An aspartate on a loop, beside a set of strands bearing both hydrophobic and acidic side chains, marks the site on this target, a CVNH domain-containing protein from Rhodobacterales. The binder is a nanobody, and both chains are numbered sequentially, without an antibody numbering scheme. All structures and binding effects described here are computed, and none is an experimental measurement.

Target sequence: MQRIAMVLFAALAGSAHADGFGFETPSGNIYCNGHLQGGAVVSCSIVVRNGPVARPKPASCAGTWGHSFTVSETGPARMECLGKPPRRVGYTDKAPYGVTGEFGRITCQSERTGFQCRNASGHGFFLSRRKQTLF

Starting nanobody: QVQLQESGGGLVQAGGSLRLSCAASGSISSAHSVDWDRQAPGKQRELVATISRSGPKIYADSVKGRFTISRDNAKNTVYLQMNSLKPEDTAVYYCNAAYRISPDELENYWGQGTQVTVSS

Predicted starting complex, target first:
Amino acid sequence: MQRIAMVLFAALAGSAHADGFGFETPSGNIYCNGHLQGGAVVSCSIVVRNGPVARPKPASCAGTWGHSFTVSETGPARMECLGKPPRRVGYTDKAPYGVTGEFGRITCQSERTGFQCRNASGHGFFLSRRKQTLF
Amino acid sequence: QVQLQESGGGLVQAGGSLRLSCAASGSISSAHSVDWDRQAPGKQRELVATISRSGPKIYADSVKGRFTISRDNAKNTVYLQMNSLKPEDTAVYYCNAAYRISPDELENYWGQGTQVTVSS
Repeated sequence: MQRIAMVLFAALAGSAHADGFGFETPSGNIYCNGHLQGGAVVSCSIVVRNGPVARPKPASCAGTWGHSFTVSETGPARMECLGKPPRRVGYTDKAPYGVTGEFGRITCQSERTGFQCRNASGHGFFLSRRKQTLF
Repeated sequence: QVQLQESGGGLVQAGGSLRLSCAASGSISSAHSVDWDRQAPGKQRELVATISRSGPKIYADSVKGRFTISRDNAKNTVYLQMNSLKPEDTAVYYCNAAYRISPDELENYWGQGTQVTVSS
């Protein structure tokens, strides 16, 4: 499912189609989407970044690397290979600085210094323009 | 279209608990999100908690671990359970329900507010 389609998807059926969600940080530079059905998943993308990637680009990735991160309720977070660079989405839902979101057993925190998600296993990711980590 | 009525506010000693209710005249289950905001005298309104239609919850860091938002769709009501109350929690608490009217637009409905006063 395309990232732009997440906004259009909500417009098409209004069902949030199987409990989907999407939101962005106040500047719109980081946006996330996912679902809760069948176990929660949160995927986040950063548009503008100028720091090192959290993991080296694998040979299997012919596309864009260092921009998208996914975590489930348990197990390690992973980076995604994108066909093209992410663009700002313009979600109406925001994650204001100083809030914590609960997505099943995944907790995400929005701070001026960056955006972080952590699952029940203690795995997750941190994203900012200058720094990204998998843990 | 949708009318919201908050209740459950009052005077409570620090360390105490209150449960706020936000009753809706229309379907709360179809709302995109329902928020509790608060406004203390002389301060700007701030988000306290959100519950989304799809289930995710958001809390201001100042209340996380002490407050719990929940929804009862059969009663068309959203609750804010407030535990371990502090004088800093003193404010008028407002319920807000947002309904999606287009891909890019939400329509918001507000209640009248309920006063919470936490004495030391």

In the starting design, which serves as the first lead, binder K57, Y59 and D61 form backbone-to-backbone hydrogen bonds with target E102, T100 and G98, respectively. Binder P56, in CDR2, rests on a hydrophobic patch of target F21, L36 and F103. Binder H32 hydrogen-bonds to the loop aspartate, target D93, and binder R100 to its neighbour T92.

In trial 1, with R53->P and S54->L in CDR2, the nanobody is predicted to end up binding far worse. Binder R53 has no stable partner, while S54 lies against target D19, and the variant cannot be placed reliably on the target. Proline may distort the loop, or leucine may suit the acidic neighbour poorly, but the effects cannot be separated.

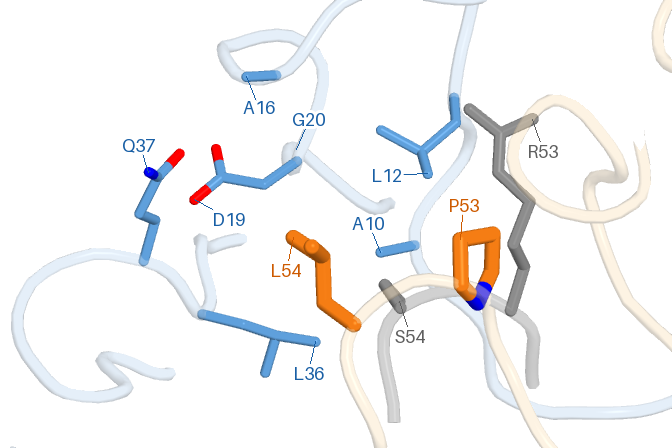
R53->P and S54->L are shown near target D19, G20 and L36, with old side chains in gray, new ones in orange and target residues in blue. Throughout, dashed lines are the polar contacts of just the one model drawn; the description keeps to bonds found in a majority of the models.

Where P103->L and L106->F are made in CDR3, in trial 2, predicted affinity falls steeply. Both original residues only graze the target, P103 at target V7 and T92, and L106 at target T92 and D93. The variant has no dependable binding mode, and such light contacts do not explain so large a loss.

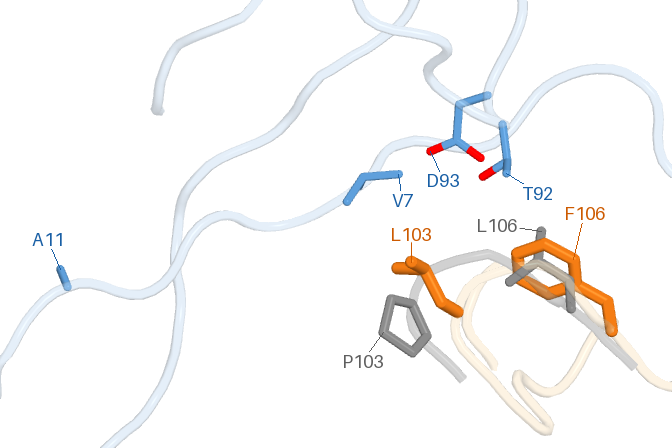
P103->L and L106->F are shown with target V7, A11, T92 and D93.

The bottom line on trial 3, which pairs P56->Y with P103->L, is much poorer predicted binding. Binder P56 fits against target F21, L36 and F103, whereas the variant's placement is uncertain. Tyrosine may be too bulky for this patch, although P103->L, shared with the previous trial, could also be responsible.

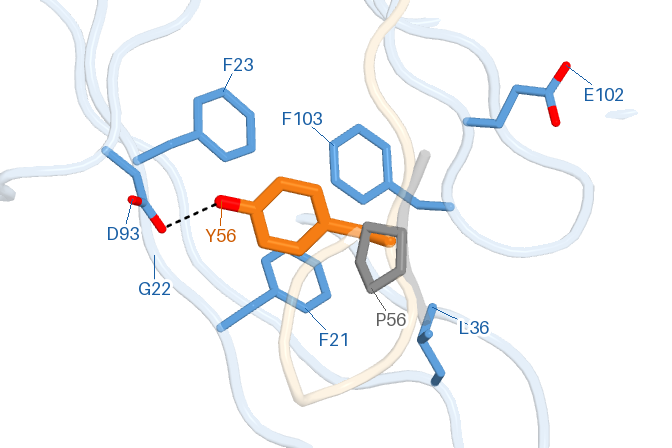
P56->Y is shown with target residues including F21, L36 and F103.

In trial 4, the sequence containing P56->T is predicted to bind the target far more loosely. The proline's packing on target F21, L36 and F103 gives way to a poorly defined complex. Threonine is similar in size, so the cost may come from bringing a hydroxyl to a nonpolar surface.

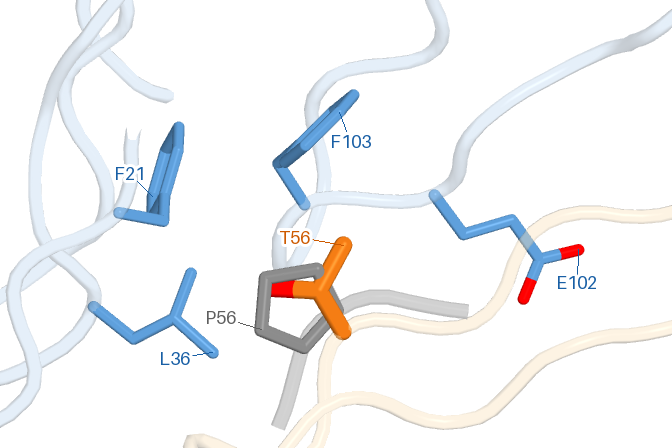
P56->T is overlaid on the earlier design's pose, beside target F21, L36, E102 and F103.

Trial 5, I58->V in CDR2: a much worse binder, by prediction. Binder I58 leans on target V99, and with valine no trustworthy arrangement emerges. The position lies between residues that pair with the target backbone, but that contact alone hardly explains such sensitivity to the loss of one carbon.

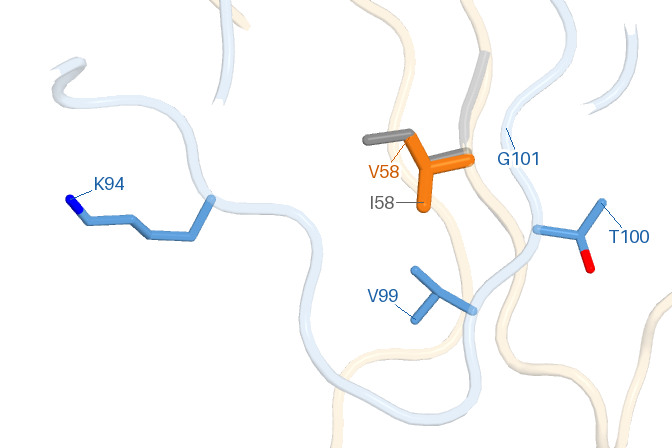
I58->V is shown with target K94, V99, T100 and G101.

As for G55->L in CDR2, in trial 6, the nanobody ends up with far worse computed binding. The glycine just brushes target L36, and the leucine variant finds no convincing fit. A large side chain may crowd the turn or disfavor a backbone shape that glycine allows. The starting design remains the current lead.

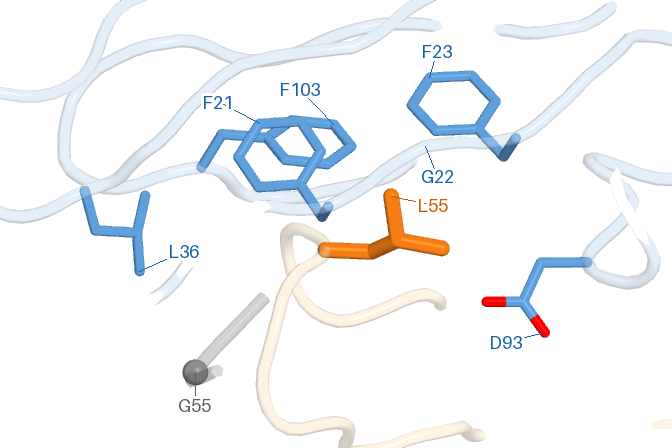
G55->L is overlaid on the earlier design's pose, near target F21, L36 and F103.

Where S52->F is made in CDR2, in trial 7, predicted affinity climbs. Serine makes no lasting contact, whereas the phenylalanine ring reaches target D93 and lies against it, plausibly filling space that serine leaves empty. Binder I58 also moves its packing from target V99 to G101. This variant becomes the current lead.

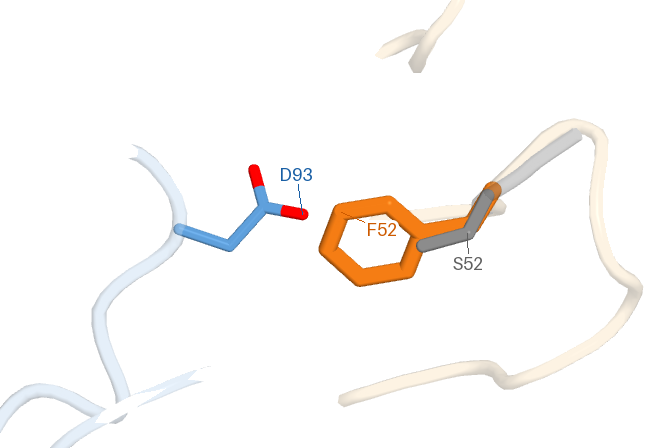
S52->F is shown with target D93.

The net result of trial 8, combining S54->T and I58->V, is improved predicted binding. In the current lead, binder S54 only skims target D19, G20, F21 and L36; threonine, with its extra methyl group, settles against D19. Binder V58 packs against target V99 in place of G101. Neither substitution can be credited alone. Since I58->V is harmful in trial 5, its effect probably depends on neighbours such as binder F52 or T54. Both substitutions are carried forward.

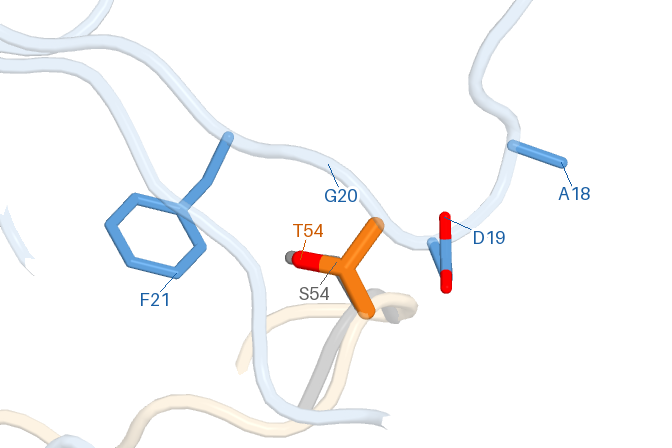
S54->T is shown with target A18, D19, G20 and F21.

In trial 9, the sequence containing S33->K in CDR1 is predicted to bind more tightly. Serine has no consistent partner, while the longer lysine just reaches target D93. A positive charge near this carboxylate may help, although the model shows no salt bridge. K33 joins the current lead.

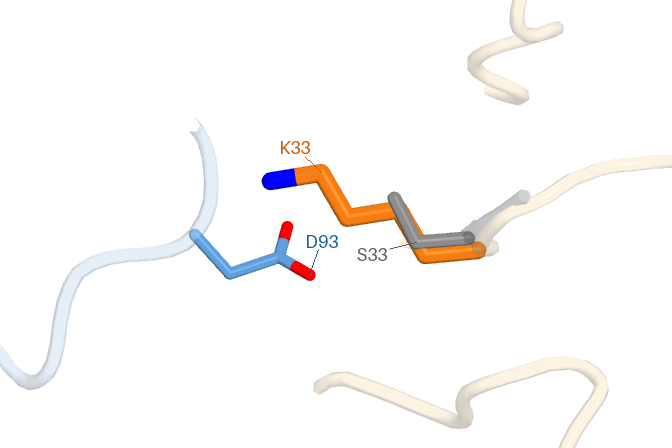
S33->K is shown with target D93.

Trial 10, G55->A with R100->Q: a far worse binder in the model. Alanine grazes target L36 as glycine does, but glutamine in CDR3 loses the arginine's hydrogen bond to target T92, and the nanobody shifts on the target. Either the lost bond or a need for glycine at binder position 55, also suggested by trial 6, could account for the drop.

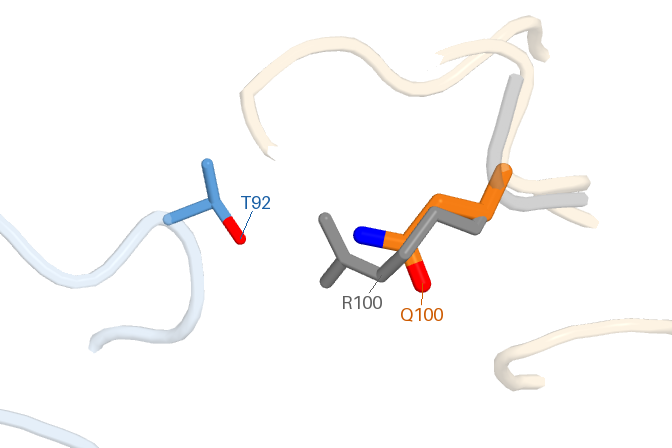
R100->Q is shown with target T92.

With Y59->D in CDR2, in trial 11, the nanobody is expected to end up binding far worse. The backbone hydrogen bond to target T100 survives, but the ring that lies against target E102 is replaced by a carboxylate close to that glutamate, which probably repels it. Binder P56 also loses its packing on target F21. A new salt bridge from binder K33 to target D93 and packing of binder L106 on target T92 do not compensate.

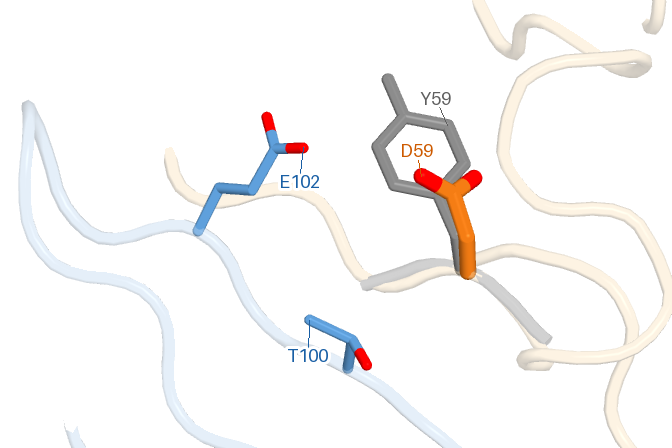
Y59->D is shown with target T100 and E102.

Where P56->V is made, in trial 12, predicted affinity is roughly preserved. Valine covers target F21, L36 and F103 just as proline does, suggesting that a compact nonpolar side chain suffices. The contrast with the similarly shaped but polar threonine supports this reading, though trial 4 uses a different background. The current lead keeps P56.

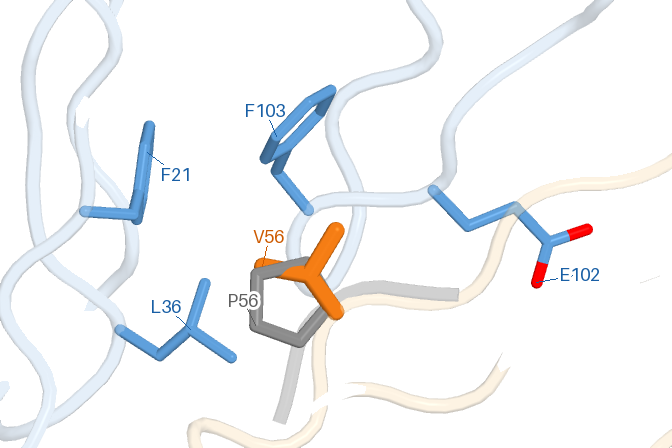
P56->V is shown with target F21, L36, E102 and F103.

The bottom line on F52->G, in trial 13, is poorer predicted binding. The ring's contact with target D93 disappears, glycine only brushes target F21, and the nanobody repositions. Binder H32 gains packing on F21, and binder K33 both packs against D93 and forms a salt bridge with it. These gains apparently fail to offset the missing bulk or the added flexibility, and the substitution is dropped.

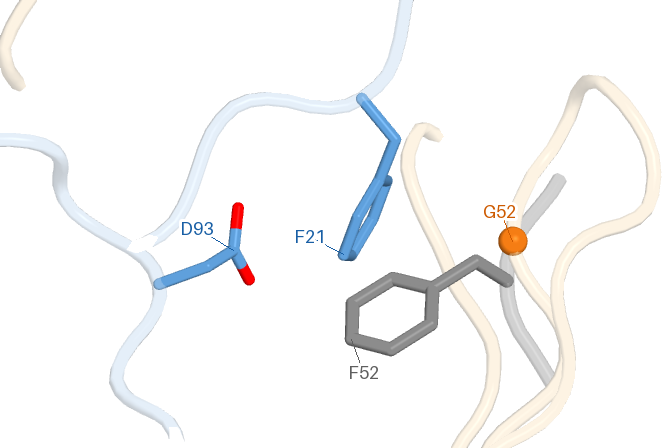
F52->G is shown with target F21 and D93.

In trial 14, the sequence containing F52->V binds with about the same predicted tightness. Valine gives up the contact with target D93 and makes no persistent one of its own. As the nanobody shifts, binder K33 forms a salt bridge with D93, while binder T54 packs against target G20 and hydrogen-bonds to its backbone. These contacts may make up for the lost ring. The current lead retains F52.

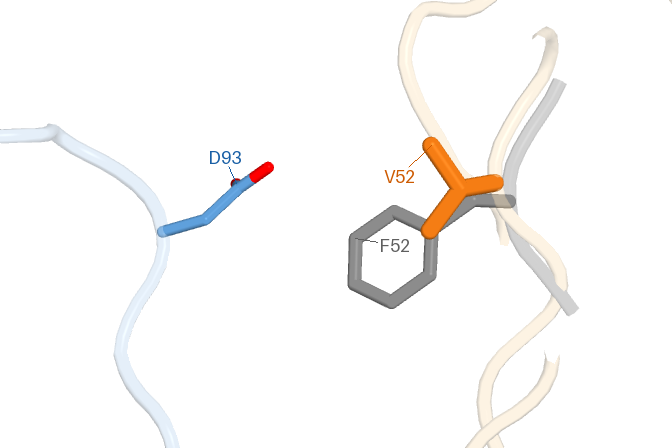
F52->V is shown with target D93.

Trial 15, Y59->Q: a worse binder, by prediction. Glutamine keeps the backbone bond to target T100 but loses the packing on target E102. Again binder K33 bridges to target D93 and binder L106 meets target T92, without repairing the loss. The penalty is smaller than with aspartate, consistent with one cost for removing the ring and another for adding negative charge. Y59 stays.

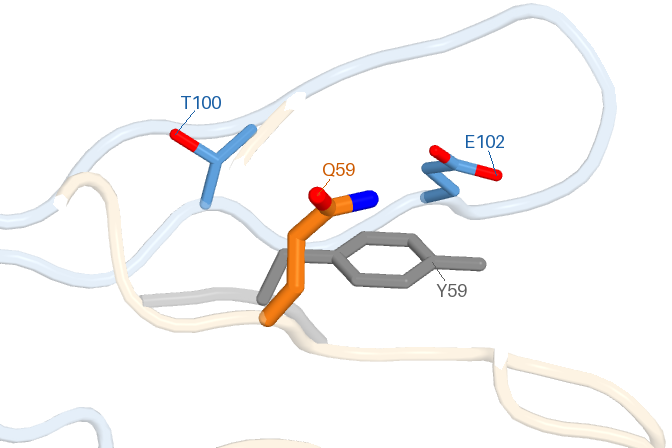
Y59->Q is shown with target T100 and E102.

The best design overall is the lead from trial 9, carrying S33->K, S52->F, S54->T and I58->V. It is predicted to bind far better than the start, and its interface is modelled with confidence.

Final nanobody: QVQLQESGGGLVQAGGSLRLSCAASGSISSAHKVDWDRQAPGKQRELVATIFRTGPKVYADSVKGRFTISRDNAKNTVYLQMNSLKPEDTAVYYCNAAYRISPDELENYWGQGTQVTVSS

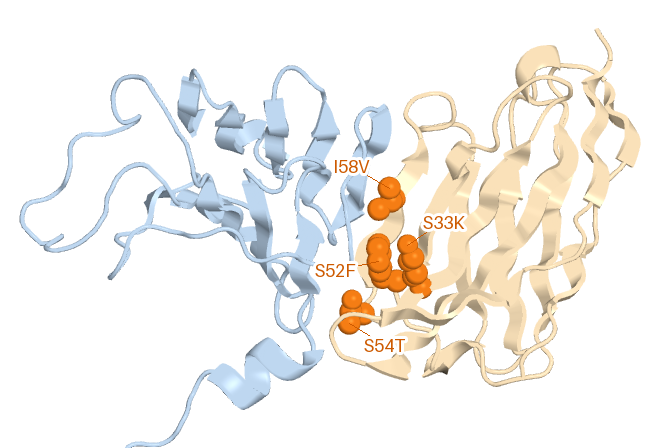
The final complex is shown with the target in pale blue, the binder in pale orange and the side chains that differ from the start as orange spheres.

For this target, the predictions favor a binder whose K57, Y59 and D61 pair with the backbone of the target strand from G98 to E102. Tyrosine at binder position 59 suits the surface of target E102 better than glutamine, and much better than aspartate. The target's F21, L36 and F103 patch favors a compact nonpolar residue at binder position 56, either proline or valine. Around target D93, the preferred designs keep binder H32 and add lysine at 33 and a hydrophobic side chain at 52, where phenylalanine and valine fare similarly. Binder T54 and V58, against target D19 and V99, are favored as a pair once F52 is present.

The predictions argue against negative charge beside target E102, a polar residue at binder position 56, and serine or glycine at 52. They also favor keeping binder G55 and, on the weaker evidence of paired substitutions, R53, P103, L106 and the hydrogen bond from R100 to target T92.